The target is a DUF2922 domain-containing protein from Bacillota, possibly a single domain of it.

Target sequence: MKTLELKFTNEDNRVVTISLQDPVESIDPETIRQVMDDMIEANTFFSNGGDLVEKHSARIVERYVEDIEW

Starting nanobody (numbered sequentially along the chain): QVQLVESGGGLVQAGGSLRLSCTASGRGFEVPNVAWFRQAPGKERDRVSAILISSGETWYHDSVKGRFTISRDNAKNTVYLQMNSLKPEDTAVYYCAATIFDLRTLRVDKDYWGQGTQVTVSS

Predicted structure:
Amino acid sequence: MKTLELKFTNEDNRVVTISLQDPVESIDPETIRQVMDDMIEANTFFSNGGDLVEKHSARIVERYVEDIEW
Amino acid sequence: QVQLVESGGGLVQAGGSLRLSCTASGRGFEVPNVAWFRQAPGKERDRVSAILISSGETWYHDSVKGRFTISRDNAKNTVYLQMNSLKPEDTAVYYCAATIFDLRTLRVDKDYWGQGTQVTVSS
Repeated sequence: MKTLELKFTNEDNRVVTISLQDPVESIDPETIRQVMDDMIEANTFFSNGGDLVEKHSARIVERYVEDIEW
Repeated sequence: QVQLVESGGGLVQAGGSLRLSCTASGRGFEVPNVAWFRQAPGKERDRVSAILISSGETWYHDSVKGRFTISRDNAKNTVYLQMNSLKPEDTAVYYCAATIFDLRTLRVDKDYWGQGTQVTVSS
């Protein structure tokens, strides 16, 4: 299972992470930049450090687990 | 297609309580945040409260802090707004709003709104 993490800076200069589960396999960086700009412009993201103001970073996180039998 | 459906509005006396619900329905999308707005007659829509679904971080307008509580039930795709100690000035149409992500394309429908639910607080 993969998680797309979108990180923003808010008005208090703190990092806010918004996570989306199971993104498509091929992710166009220009699409990510546009999505993040749209989120900054949205009227729905209020945080305790103020509004989202700047894109910080984006990443895909995937965890693998292998149990060891003894 | 995604739908946001509000419920739980009504008429209540000052000092009373109501619980609003916002349920997201549909498939193939994700809703990373839900916000509540309200609009009294002749006024602009105002921010009330919001929640980031992934982290559970909440926000409240100063006028409702200590009286309103936003929460989520991810299993039901539902966000609640518990409104306690209601005042006549809380009278408004309450809307839930969200940013909708299509998980296949990462397309965004920002500022997607429900139909609204009326809350009337009598003195």

All structures and binding outcomes here are computed predictions, not measurements.

## Variant 1

With binder proline 32 changed to valine and asparagine 33 to histidine, both in CDR1, the nanobody is predicted to bind more tightly than the starting template. Val32 keeps proline's contacts with target Ile18 and Phe45 and adds Met39. His33 still touches target Phe45, but its hydrogen bond goes to the backbone of Phe46 instead of Thr44. Fuller hydrophobic packing may help, although neither mutation is tested alone. This variant becomes the template.

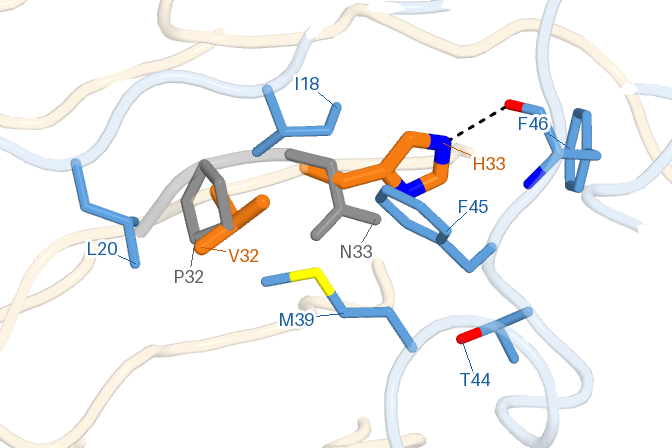
Proline 32 to valine and asparagine 33 to histidine near target Ile18, Met39 and Phe45, with old side chains gray, new ones orange and target residues blue. Only one of the repeated predictions is pictured each time, with dashes for its possible hydrogen bonds; the text follows the consensus of the predictions, so the two can differ.

## Variant 2

Leucine 52 to isoleucine, in CDR2, is a predicted gain for binding. Leucine touches target Ile18, Phe45 and Ser47, whereas isoleucine retains only Ile18, so the contacts do not explain the improvement. Its β-branched shape may better suit the binder's own strand. The mutation is carried forward.

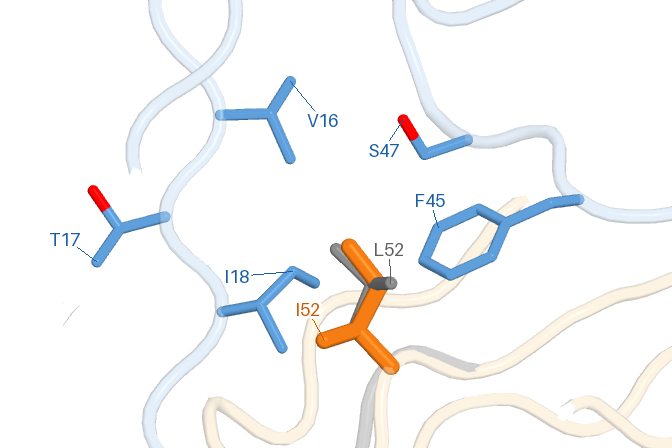
Leucine 52 to isoleucine beside target Ile18, Phe45 and Ser47.

## Variant 3

For histidine 33 to serine, glutamate 57 to leucine, valine 108 to tyrosine and lysine 110 to arginine together, predicted affinity is far lower than the template's. No reliable complex is modelled. In the template, binder His33 and Glu57 hydrogen-bond to the backbone of the target's Phe46 and Asn48, while Val108 and Lys110 lie against its helix around Asp38. No single mutation can be blamed, and the template stands.

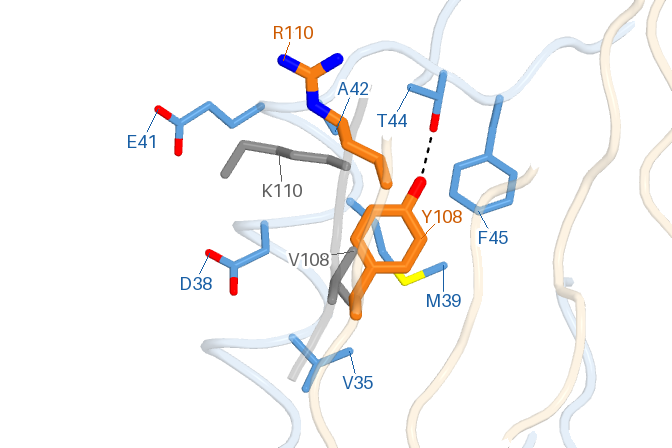
Valine 108 to tyrosine and lysine 110 to arginine near target Val35, Asp38, Met39 and Glu41.

## Variant 4

The threonine 58 to histidine variant, altered in CDR2, is predicted to bind about as tightly as the template. Threonine only grazes target Asn48. His58 hydrogen-bonds to it through the binder's backbone, which requires no particular side chain, while neighboring Glu57 loses its bond to that residue. The changes may offset each other, and threonine stays.

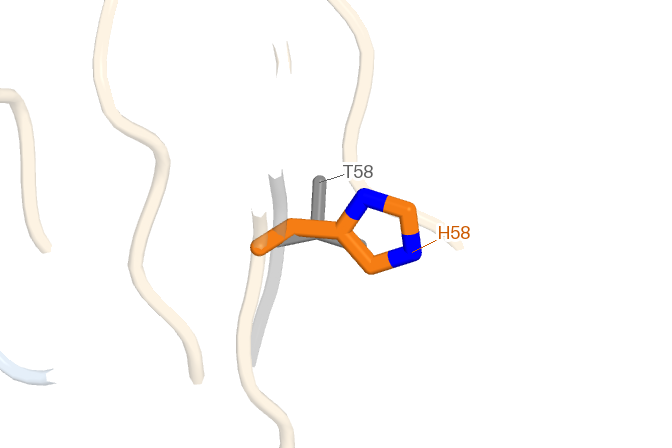
Threonine 58 to histidine, with no target residue close enough to be drawn.

## Variant 5

Aspartate 111 to tyrosine, in CDR3, is a predicted loss for binding. Aspartate touches target Ala42 and hydrogen-bonds to the backbone and side chains of Asn43 and Thr44. Tyrosine merely rests against Thr44. A compact carboxylate probably fits this polar turn better than a large ring, and aspartate is retained.

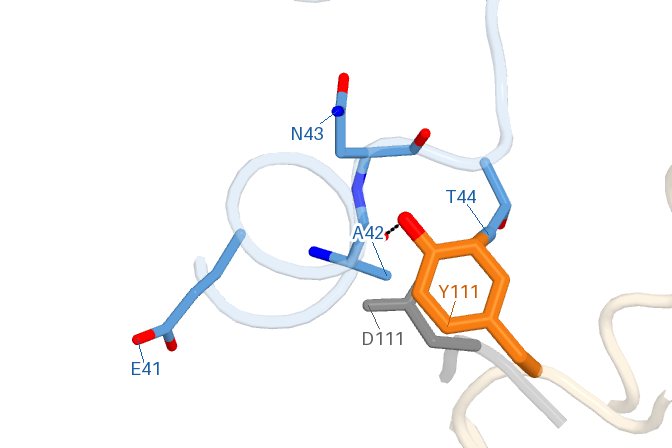
Aspartate 111 to tyrosine beside target Ala42, Asn43 and Thr44.

## Variant 6

With lysine 110 to tyrosine, also in CDR3, predicted affinity is far lower. Lysine forms salt bridges with target Asp38 and Glu41 and touches Ala42. Tyrosine contacts Ala42 and Thr44 and hydrogen-bonds to the Asp38 backbone, but cannot pair with the acids. Lost charge and added bulk may both matter, since binder Val32, Val108 and Asp111 also lose contacts. The template is unchanged.

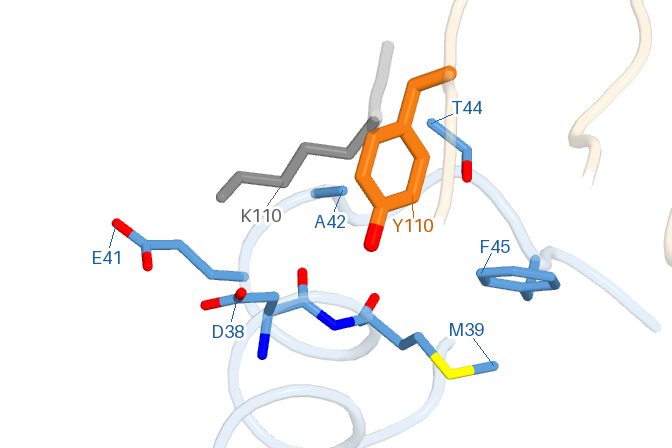
Lysine 110 to tyrosine near target Asp38, Glu41, Ala42 and Thr44.

## Variant 7

The alanine 97 to valine variant, altered at the base of CDR3, is predicted to bind far less tightly. Either residue touches target Thr44, but with valine, binder Lys110 loses its salt bridge to Asp38, and Asp111 loses its hold on Ala42 and the Asn43 backbone. The extra methyl groups may crowd a tight site and shift the loop. Alanine stays.

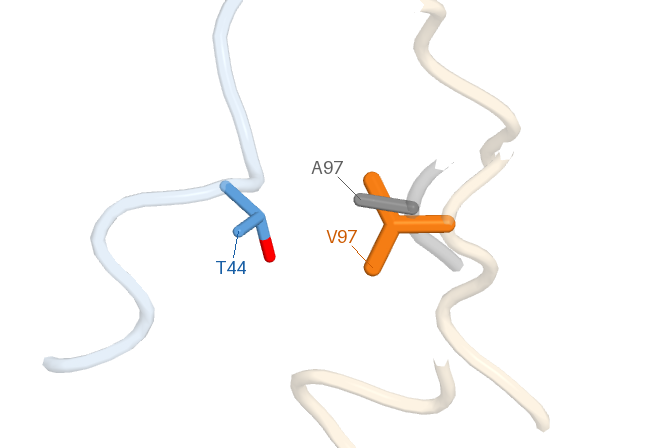
Alanine 97 to valine against target Thr44.

## Variant 8

Combining glutamate 30 to arginine, alanine 50 to valine, isoleucine 52 to methionine and lysine 110 to serine gives a large predicted loss for binding. The model finds no convincing pose. The original residues engage, respectively, the target's Gln21 backbone, Phe46, Ile18 and acidic helix face. With all these sites altered, the cause is unresolved, and none of the mutations is kept.

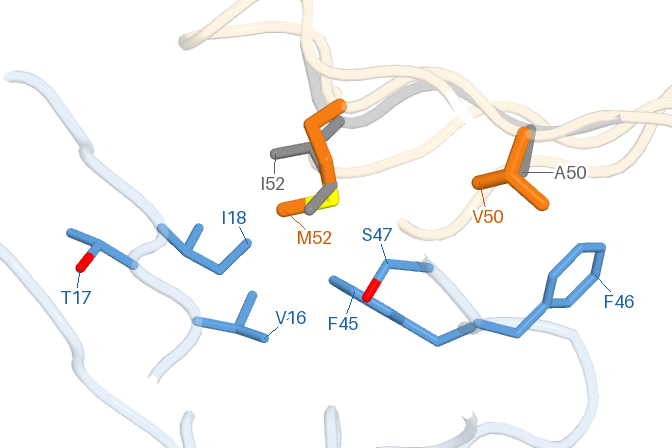
Isoleucine 52 to methionine and alanine 50 to valine, laid onto the template's pose near target Ile18, Phe45 and Phe46.

## Variant 9

For valine 32 to isoleucine, histidine 33 to asparagine, serine 55 to glycine and leucine 103 to glutamate together, predicted affinity is higher. Ile32 keeps target Met39 and Phe45 but leaves Ile18, and the restored Asn33 again bonds to the Thr44 backbone. Position 55 has no stable target contact before or after, and Glu103 gives up leucine's contact with target Pro23.

Elsewhere, binder Thr99 regains a hydrogen bond to target Thr44, and Arg107 gains contact with Gln34 and a salt bridge to Asp38, while the binder's Arg47 loses its salt bridge to target Asp51. Credit cannot be divided among the mutations, and all pass into the new template.

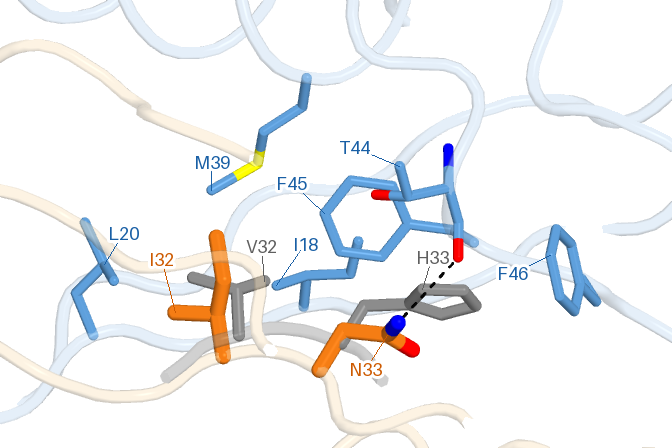
Valine 32 to isoleucine and histidine 33 to asparagine near target Met39, Thr44, Phe45 and Phe46.

## Variant 10

The lysine 110 to glutamine variant is predicted to bind less tightly. In this template, lysine lies against target Ala42 and Thr44 without a salt bridge, and glutamine keeps only Ala42. Lysine's long, flexible chain may matter, as may its positive charge near an acidic helix. It is retained.

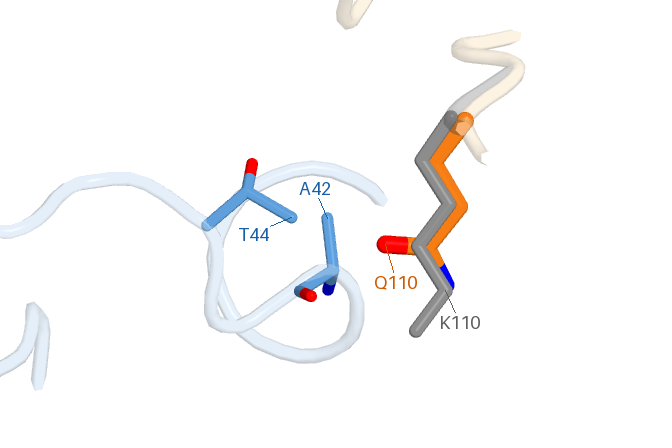
Lysine 110 to glutamine beside target Ala42 and Thr44.

## Variant 11

Glutamate 30 to glycine, in CDR1, is a large predicted loss for binding. Glutamate lies along target Leu20 and Gln21 and hydrogen-bonds to the Gln21 backbone, whereas glycine makes no lasting contact. This probably removes an anchor on the target strand and may also loosen CDR1. Glutamate stays.

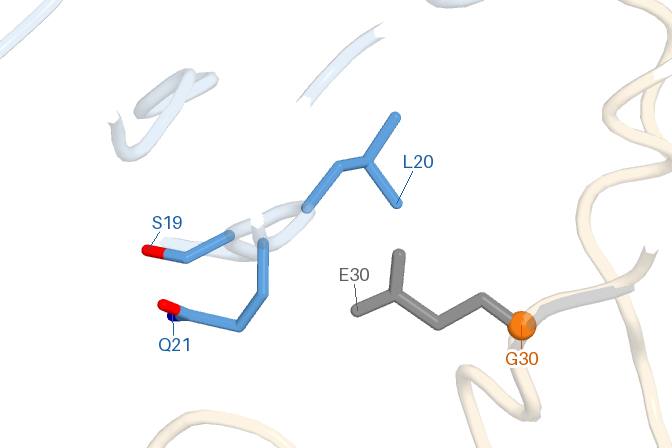
Glutamate 30 to glycine beside target Ser19, Leu20 and Gln21.

## Variant 12

With serine 54 to leucine, in CDR2, predicted affinity is similar to the template's. Serine touches target Ser19 and hydrogen-bonds to its backbone. Leucine gives up that bond but spreads across Ser19, Leu20 and Gln21. Added packing appears to balance the lost polar interaction, and the mutation is not adopted.

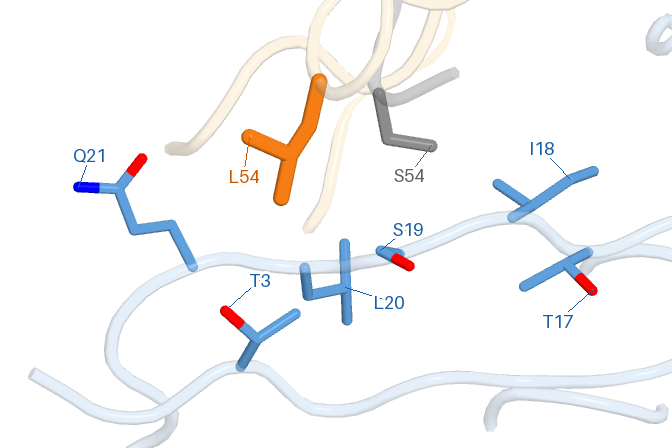
Serine 54 to leucine along target Ser19, Leu20 and Gln21.

## Variant 13

The variant carrying asparagine 33 to leucine, alanine 35 to glutamine, isoleucine 52 to leucine and phenylalanine 101 to proline is predicted to bind far less tightly. No dependable binding mode emerges. Leucine cannot reproduce Asn33's side-chain hydrogen bonding, glutamine may crowd target Phe46, and proline removes the ring that meets target Leu20 and Val35. Reverting position 52 also undoes an earlier gain. Any of these could contribute, and the template stands.

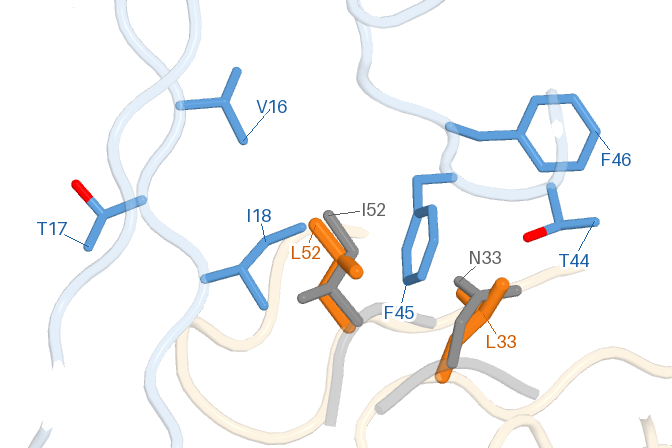
Isoleucine 52 to leucine and asparagine 33 to leucine near target Ile18, Thr44, Phe45 and Phe46.

## Variant 14

Together, glutamate 30 to isoleucine, valine 34 to methionine, threonine 99 to valine and lysine 110 to glycine are a large predicted loss for binding. Ile30 keeps target Leu20 but loses the bond to Gln21. Val99 touches target Ala42, Thr44 and Phe45 but lacks threonine's hydrogen bond to Thr44, and binder Asn33 also loses its bond there. Gly110 offers just a backbone bond to Thr44, and position 34 makes no stable target contact. Greater hydrophobic contact seems not to repay the lost interactions, and the set is discarded.

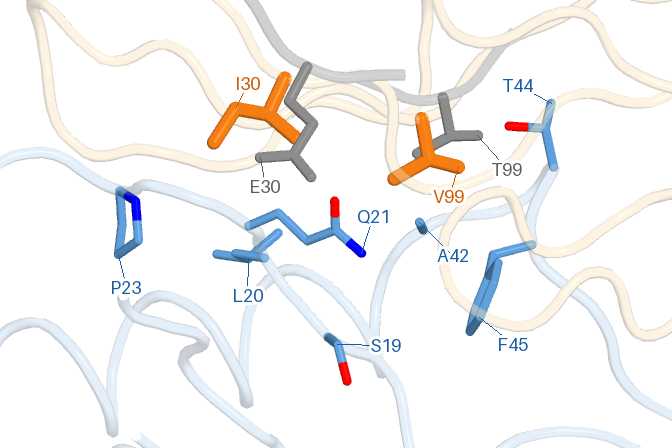
Glutamate 30 to isoleucine and threonine 99 to valine near target Leu20, Gln21, Thr44 and Phe45.

## Variant 15

For isoleucine 52 to phenylalanine, predicted affinity is about the same. The ring extends contact from target Ile18 to Val16 and Phe45, while binder Ser54 trades its hydrogen bond with the Ser19 backbone for one with Gln21. As with leucine here, touching more of the target brings no advantage. Isoleucine remains.

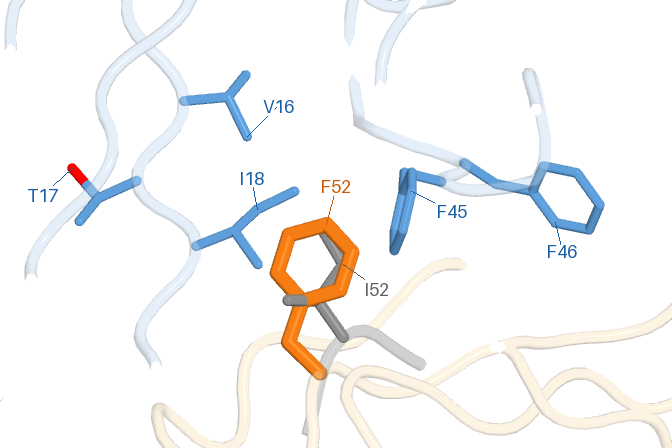
Isoleucine 52 to phenylalanine beside target Val16, Ile18 and Phe45.

## Variant 16

The variant with isoleucine 32 to valine, phenylalanine 101 to tyrosine, arginine 107 to lysine and valine 108 to glycine is predicted to bind far less tightly. Val32 regains target Ile18, but Tyr101 keeps Leu20 while losing Val35. Lys107 lacks arginine's salt bridge to target Asp38, and Gly108 only brushes the helix, where valine rests on Asp38 and Met39. CDR3 appears to lose its grip on this helix, though no mutation is isolated. The template is kept.

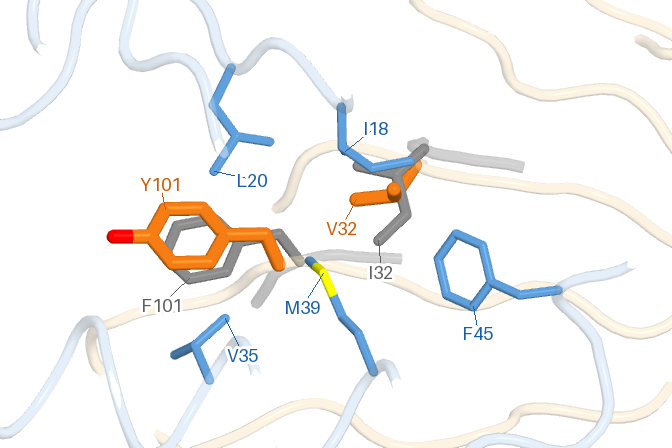
Isoleucine 32 to valine and phenylalanine 101 to tyrosine near target Leu20, Val35, Met39 and Phe45.

## Variant 17

The combination of isoleucine 32 to leucine, asparagine 33 to arginine, phenylalanine 101 to asparagine and lysine 110 to isoleucine is a large predicted loss for binding. Leu32 shifts from target Met39 and Phe45 to Ile18 and Leu20, while Arg33 preserves the bond to the Thr44 backbone. Asn101 loses target Val35, and Ile110 exchanges Thr44 for an uncharged contact with Asp38. Poorer filling of the hydrophobic surface between strand and helix is one plausible cause. None of these mutations is retained.

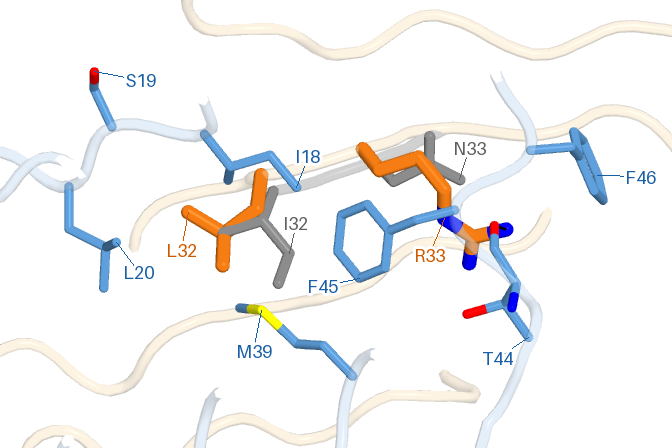
Isoleucine 32 to leucine and asparagine 33 to arginine near target Ile18, Leu20, Met39, Thr44 and Phe45.

## Variant 18

With glutamate 30 to glycine, threonine 99 to arginine, arginine 107 to lysine and valine 108 to isoleucine, predicted affinity is far lower. The complex cannot be modelled with confidence. Glycine 30 alone is already very costly in the predictions. Arginine may also overfill threonine's place beside target Thr44 and Phe45, but the effects of the CDR3 mutations are unresolved. The template stands.

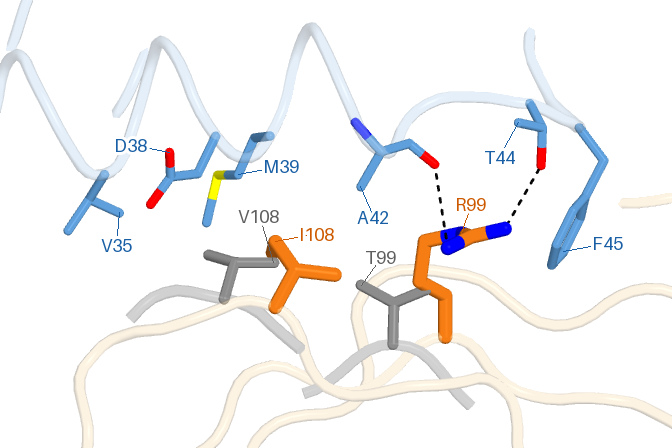
Valine 108 to isoleucine and threonine 99 to arginine near target Asp38, Met39, Thr44 and Phe45.

## Final design

Variant 9 is the best overall, with a confidently modelled interface and far stronger predicted binding than the starting nanobody. Its net mutations are proline 32 to isoleucine, leucine 52 to isoleucine, serine 55 to glycine and leucine 103 to glutamate.

Final sequence: QVQLVESGGGLVQAGGSLRLSCTASGRGFEVINVAWFRQAPGKERDRVSAIIISGGETWYHDSVKGRFTISRDNAKNTVYLQMNSLKPEDTAVYYCAATIFDERTLRVDKDYWGQGTQVTVSS

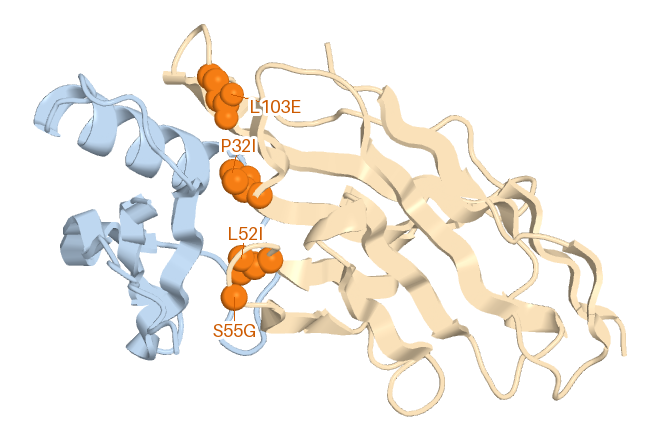
The whole final complex, with the target pale blue, the binder pale orange and side chains that differ from the start as orange spheres.

The predictions favor a binder that covers the target's hydrophobic strand, helix and loop surfaces. Binder Ile32 meets target Met39 and Phe45, Ile52 meets Ile18, Phe101 bridges Leu20 and Val35, and Val108 rests on Asp38 and Met39. Binder Ala35, Phe37, Arg47, Ala50 and Trp59 surround target Phe46. Among these positions, only 52 is tested alone.

Around this core, the favored design places hydrogen-bonding side chains: binder Glu30 at the target's Gln21 backbone, and Asn33 and Thr99 at Thr44. Binder Arg107 pairs with target Asp38, and Lys110 lies along the same helix. Single mutations most clearly support glutamate at 30, isoleucine at 52, small alanine at 97, lysine at 110 and aspartate at 111, although the contacts of 97 and 111 come from an earlier template.

The predictions disfavor stripping the side chain from position 30, adding bulk at 97 or 111, and replacing Lys110 with a neutral residue. Larger side chains at 52, 54 and 58 are tolerated but bring no predicted gain.